Client: The target is a MoaD/ThiS family protein from Actinomycetes.

Target sequence: MPHLIVPGSWHNVTSGKVRSELPAANLRELLDTFVRSHPEAGYRLYSPAGELLPYHLFLVDGEQVPRTTPADDVELAPGSRVEIIAPLAGG

Starting binder: MHELLRIFLEHVKYMRKGFGEGKLSAANLADTLDEIAAFLIQNVVGPGLATREDWEEFFRELREQAEKGSPEFKRILERFIRRVEEAVAQ

The predicted pose of the binder on its target:
């Protein structure tokens, strides 16, 4: 299963859990599954229309996902490591 | 630039709704704003927009009231949203 790592600043949204193993074939499915378990995280990730907000950066196996790539199109392999990166001053 | 501010406006209104419905705590709403503050400050630049200091002041005040559990939290959030609406209209 893919691994999801959330920012440490999310401790109140995740009850201190920063790493999850979740069944998912792509990035959108991973985030949806995570939000089902942690509903308040949805307010950090999605607009009311369900579109991914532009604030966070995503790494898949250490490589940045381009902001223009739809999350549905970001395929995950078994054991993929996905990191959510909080917005940074460097952009 | 205006598009990012419009996205933020819609987002903060959504959080206000979630707070009012008991789906999002005041503390987590304030934490979310703190987390994205750097993004907003860096990417919301131009004539008629609130200054960096103004944004920092609103975020700080809102967090303080959330920590207190104060009824002022909602009033300050509403004022903040009005400021963002005015900025979008510019």
């Amino acid at each position: 299963m893919p691994h999801l790592i959330v920012p440490g600043s999310w401790h109140n949204v995740t009850s201190g859990k920063v790493r999850s193993e979740l069944p998912a074939a792509n990035l959108r499915e991973l985030l949806d599954t995570f939000v089902r378990s942690h509903p308040e995280a949805g307010y950090r990730l999605y607009s009311p229309a369900g579109e991914l907000l532009p604030y966070h950066l995503f790494l898949v196996d250490g490589e940045q996902v381009p902001r223009t790539t739809p999350a549905d199109d970001v395929e995950l392999a078994p054991g993929s490591r996905v990191e959510i990166i909080a917005p940074l001053a460097g952009g | 630039m205006h598009e990012l501010l419009r996205i933020f406006l819609e987002h903060v209104k959504y959080m206000r709704k979630g707070f009012g419905e008991g789906k999002l705590s005041a503390a987590n709403l304030a934490d979310t704003l703190d987390e994205i503050a750097a993004f907003l400050i860096q990417n919301v630049v131009g004539p008629g927009l609130a200054t960096r200091e103004d944004w920092e002041e609103f975020f700080r005040e809102l967090r303080e009231q959330a920590e207190k559990g104060s009824p002022e939290f909602k009033r300050i959030l509403e004022r903040f949203i009005r400021r963002v609406e005015e900025a979008v209209a510019q």

Consultant: Every structure and change in binding discussed here is a prediction rather than a measurement.

Client: Could M15L give the binder a tighter hold on the target?

Consultant: No, the predicted hold is looser. In binder helix 1, either side chain rests against target Y43, but branched leucine may fit it less well than flexible methionine. Binder E35 also stops packing against target H56.

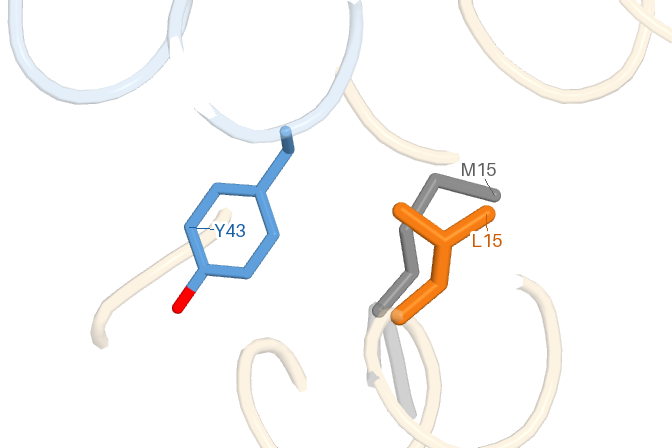
M15L beside target Y43, with the old side chain gray, the new one orange and the target blue. In every panel, a dashed line is a polar contact in that particular model; the description keeps to bonds found in a majority of the models.

Client: Which direction does affinity move with G46A?

Consultant: Predicted affinity stays put. Neither residue in this binder loop makes lasting contact with the target, and the starting design remains the running best.

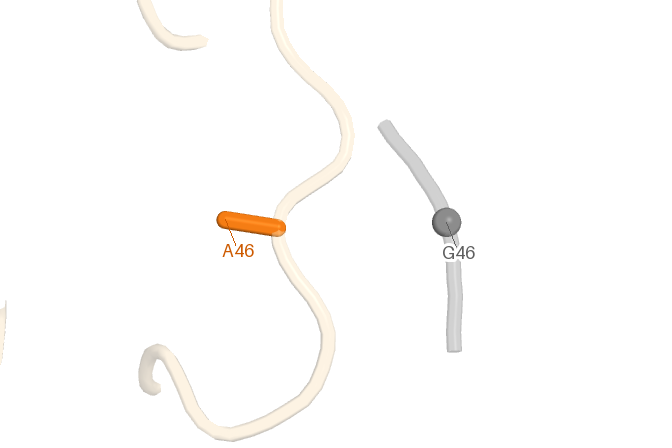
G46A, with the old binder laid onto the new pose and no target residue close enough to draw.

Client: How's binding affected by L24M?

Consultant: Negatively, in the prediction. Leucine in this binder loop lies against target E40 and Y43, whereas methionine keeps only Y43, so leucine's shape may fill the spot better. Binder E35 also loses its packing against target W10.

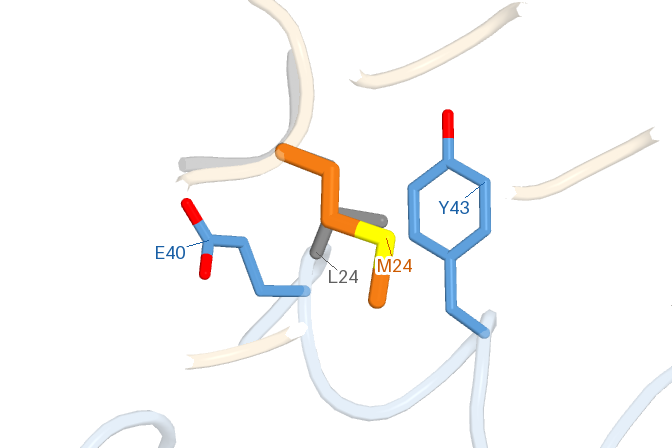
L24M with target E40 and Y43.

Client: Suppose I introduce Y14R and K23R. What happens to binding?

Consultant: Predicted binding stays about level, so neither is kept. In helix 1, R14 retains tyrosine's contacts with target Y43 and P48, loses S47, and hydrogen-bonds to the target backbone at G42 and Y46. Loop residue 23 only grazes the target either way. Binder F8 gains target P54 and Y55, while binder H11 trades target Y55 for Y43; gains and losses may cancel.

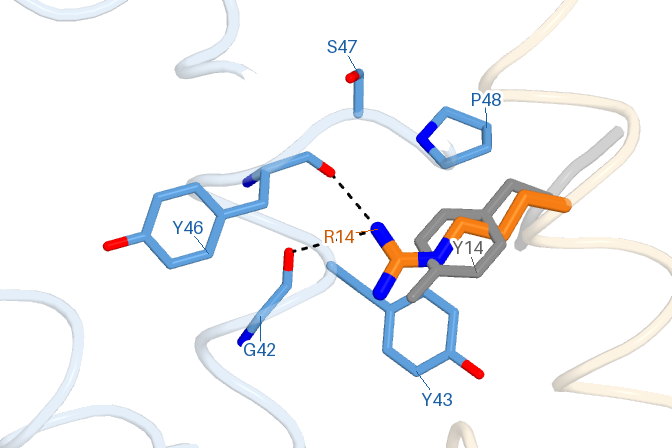
Y14R with target G42, Y43, Y46, S47 and P48.

Client: Could L24K with E35R tighten the hold?

Consultant: No, the predicted hold is far looser. Originally, binder L24 touches target E40 and Y43, while E35 in helix 2 hydrogen-bonds to target S9, W10 and H56 and forms a salt bridge with R44. This candidate cannot be placed reliably, so its contacts are unknown, and neither mutation can be blamed alone.

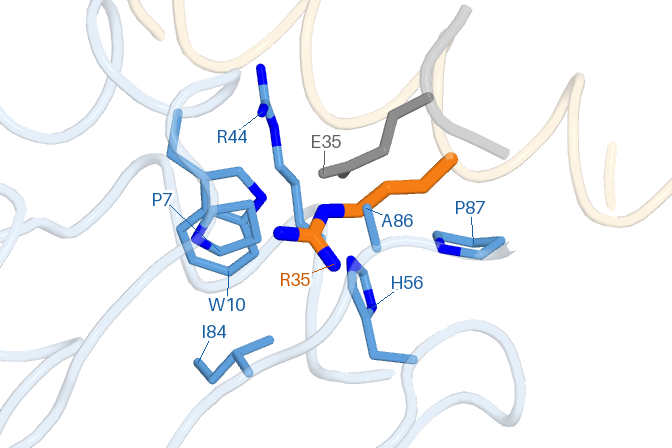
E35R laid onto the earlier pose, with target P7, W10, R44, H56, I84, A86 and P87.

Client: Which way does affinity go with Y14H?

Consultant: Upward, by prediction, making this the running best. The smaller ring keeps target Y43 and P48 and releases S47. Binder F8 gains target P54 and Y55, and binder H11 shifts its packing from target Y55 to Y43. Helix 1 may sit better, though the R14 candidate shows the same rearrangement without benefit, so contacts explain this only partly.

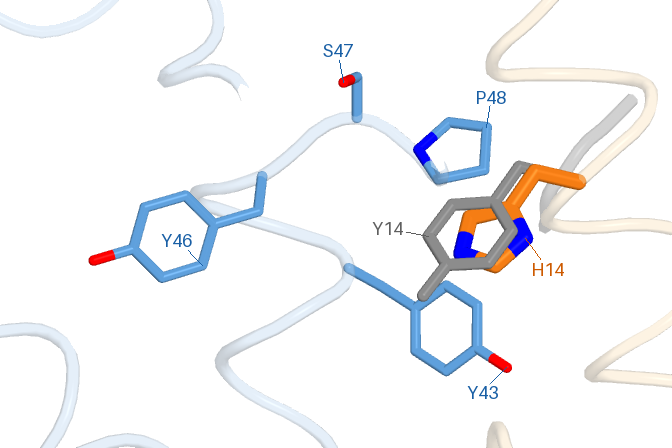
Y14H with target Y43, Y46, S47 and P48.

Client: How does F8Q affect binding?

Consultant: Negatively, as modelled. Glutamine in helix 1 keeps target Y55 and adds a hydrogen bond to it, but target P54 loses contact with both this position and binder L4. An aromatic face probably suits those proline and tyrosine rings better than a polar amide.

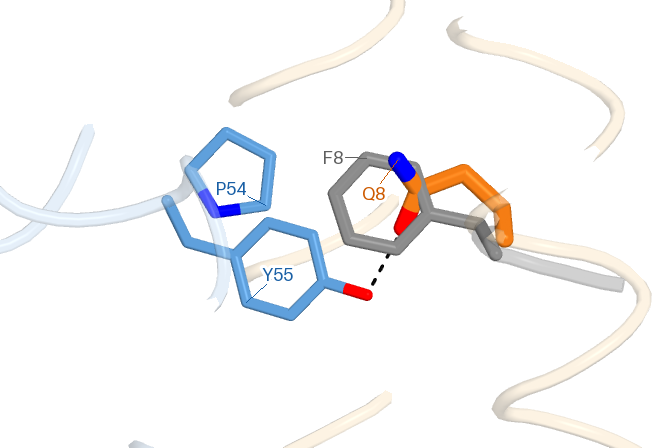
F8Q with target P54 and Y55.

Client: If I introduce L4D and K23H, what happens?

Consultant: Expected binding stays put, and neither carries forward. Binder L4 in helix 1 leans on target P54, while aspartate only brushes P54 and R67. Residue 23 remains marginal. Leucine's contact appears dispensable.

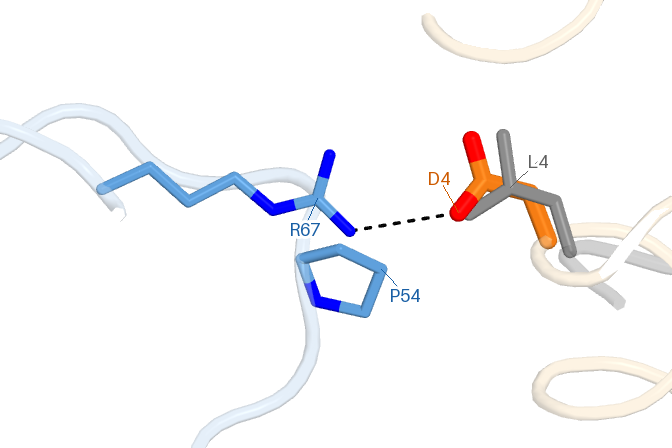
L4D with target P54 and R67.

Client: Could K23I with R83M give a tighter hold?

Consultant: No, the predicted hold stays similar. Isoleucine settles against target Y43, which lysine hardly reaches, while residue 83 in helix 4 loses its faint contact with target A89 and G91. The running best stands.

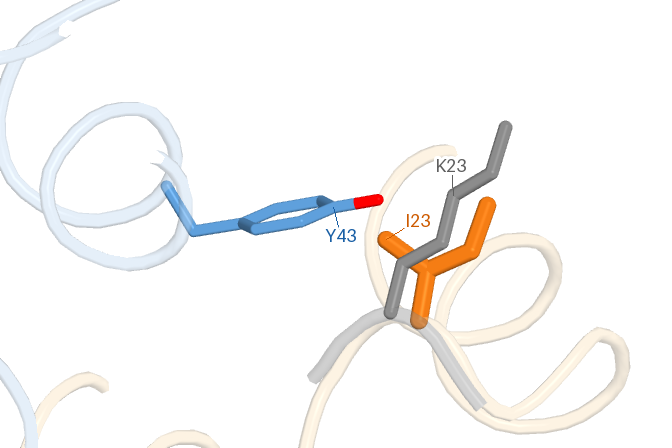
K23I with target Y43.

Client: Where does affinity move with G46A and F58Y together?

Consultant: Predicted affinity moves upward, and both join Y14H in the running best. Neither the loop position nor residue 58 in helix 3 steadily touches the target, before or after, so contacts don't explain the gain. G46A alone is neutral in the starting design, hinting that F58Y or the pairing matters, perhaps through the binder's own fold.

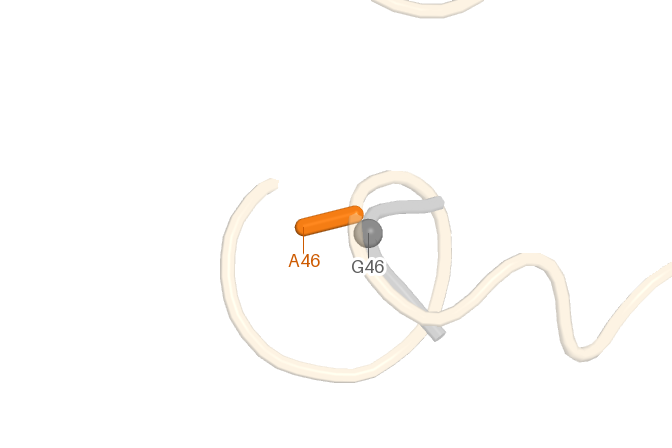
G46A, with no target residue near enough to draw.

Client: How's binding affected by D34A with F39L?

Consultant: Very negatively, the prediction says. Both lie in helix 2. Alanine loses aspartate's glancing contact with target L88, and leucine keeps target Y55 and P87 but misses P54. Binder L4 also loses target P54, and binder E35 loses target A86. Phenylalanine's reach may matter, though this candidate doesn't separate the two mutations.

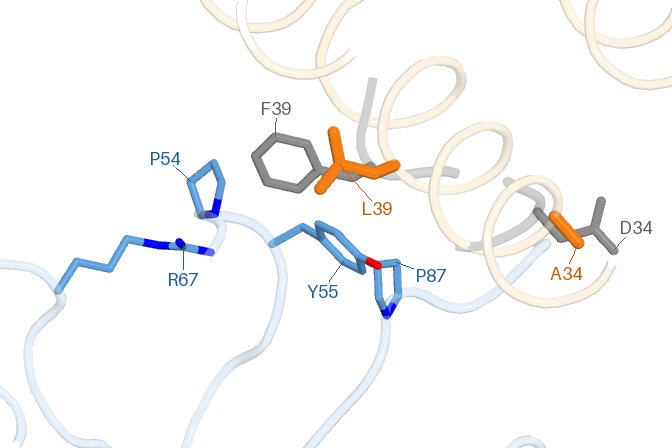
F39L and D34A with target P54, Y55, R67 and P87.

Client: Say I introduce A27M. What happens to binding?

Consultant: Predicted binding decreases. Alanine in helix 2 just skims target N12, and methionine finds no stable partner. Binder L4 and F8 lose their target contacts, while binder H11 returns to target Y55. The added bulk may shift how the binder sits.

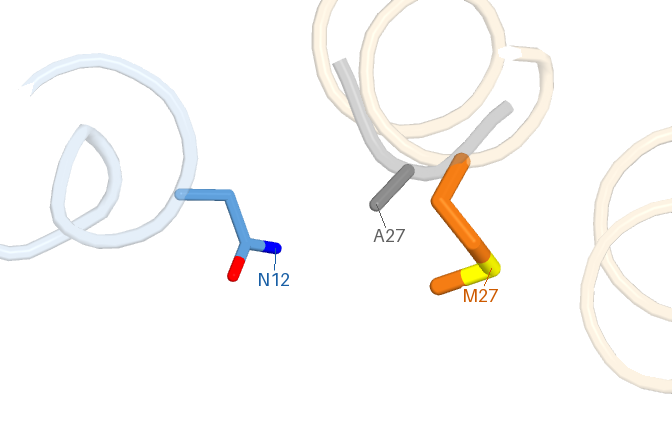
A27M with target N12.

Client: Could E35K tighten the hold?

Consultant: No, the modelled hold stays similar, so E35 remains. Lysine gives up the hydrogen bonds to target W10 and H56 and the salt bridge to R44, yet still lies against target Y55, A86 and P87. Binder D31 gains contacts with target S9 and R44, possibly compensating. A negative charge at position 35 thus seems unnecessary.

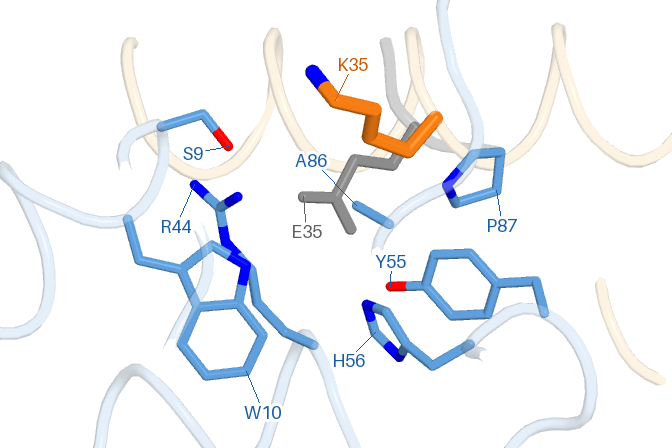
E35K with target S9, W10, R44, Y55, H56, A86 and P87.

Client: Which direction does affinity take with F39H?

Consultant: Downward, as computed. Like leucine, histidine keeps target Y55 and P87 but loses P54. This mutation comes alone, strengthening the inference that the patch prefers a large nonpolar ring.

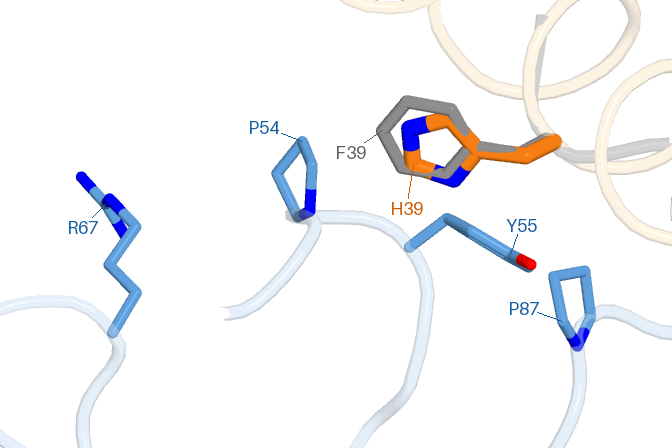
F39H with target P54, Y55, R67 and P87.

Client: How do K23R and A27M together affect binding?

Consultant: Negatively, by prediction. In the running best, K23 rests against target Y43; arginine scarcely reaches it. Methionine loses alanine's light touch on target N12, and binder F8 leaves target P54 and Y55. That resembles A27M alone, which could account for the decline.

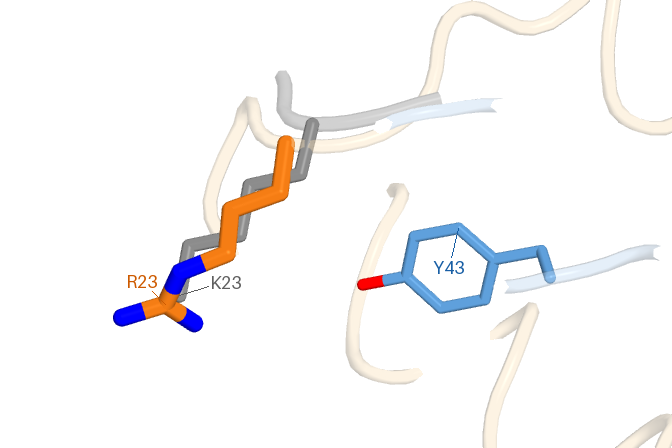
K23R with target Y43.

Client: What happens if I introduce A27L?

Consultant: Predicted binding decreases sharply. Where alanine grazes target N12, leucine makes no lasting contact. Binder F8 again loses target P54 and Y55, and binder H11 stops packing against target Y43. Both larger residues at position 27 seem to disturb helix 1 from a distance.

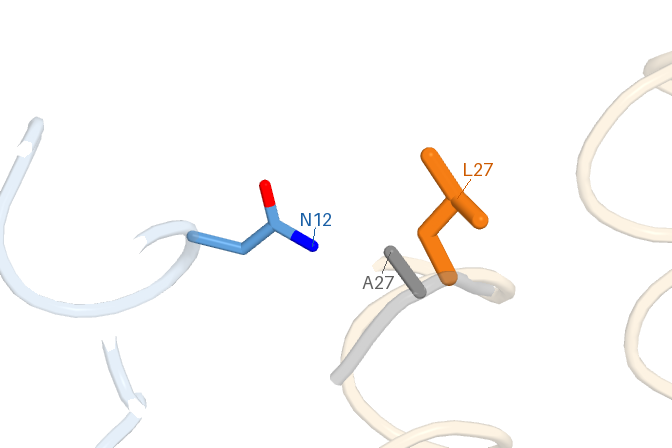
A27L with target N12.

Client: Which design comes out best overall?

Consultant: The one carrying Y14H, G46A and F58Y. Its predicted binding is far better than the starting design's, and its interface is modelled with confidence.

Final binder: MHELLRIFLEHVKHMRKGFGEGKLSAANLADTLDEIAAFLIQNVVAPGLATREDWEEYFRELREQAEKGSPEFKRILERFIRRVEEAVAQ

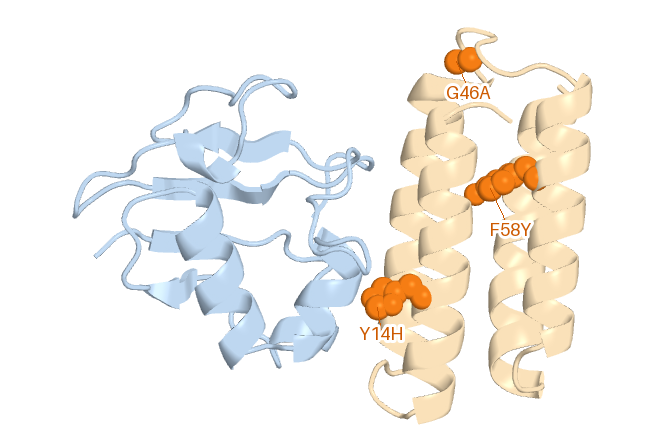
The final complex, with the target pale blue, the binder pale orange and side chains that differ from the start as orange spheres.

Client: So what does this target want from a binder?

Consultant: The predictions favor nonpolar rings over target P54 and Y55, supplied by binder F8 and F39, with F39 also reaching target P87. Around target Y43, they favor binder H14, M15 and L24 over the alternatives tried. Away from the interface, they favor binder A46 and Y58 together.

Binder H11 hydrogen-bonds to the backbone of target Y43, and binder S25, N28, D31 and T32 form a polar network with target E40, R44 and N12, though no candidate varies these positions. Binder positions 4, 23 and 35 tolerate some substitutions without predicted gain.

The predictions favor keeping binder position 27 small, and argue against glutamine at 8, smaller or more polar side chains at 39, and combining L24K with E35R.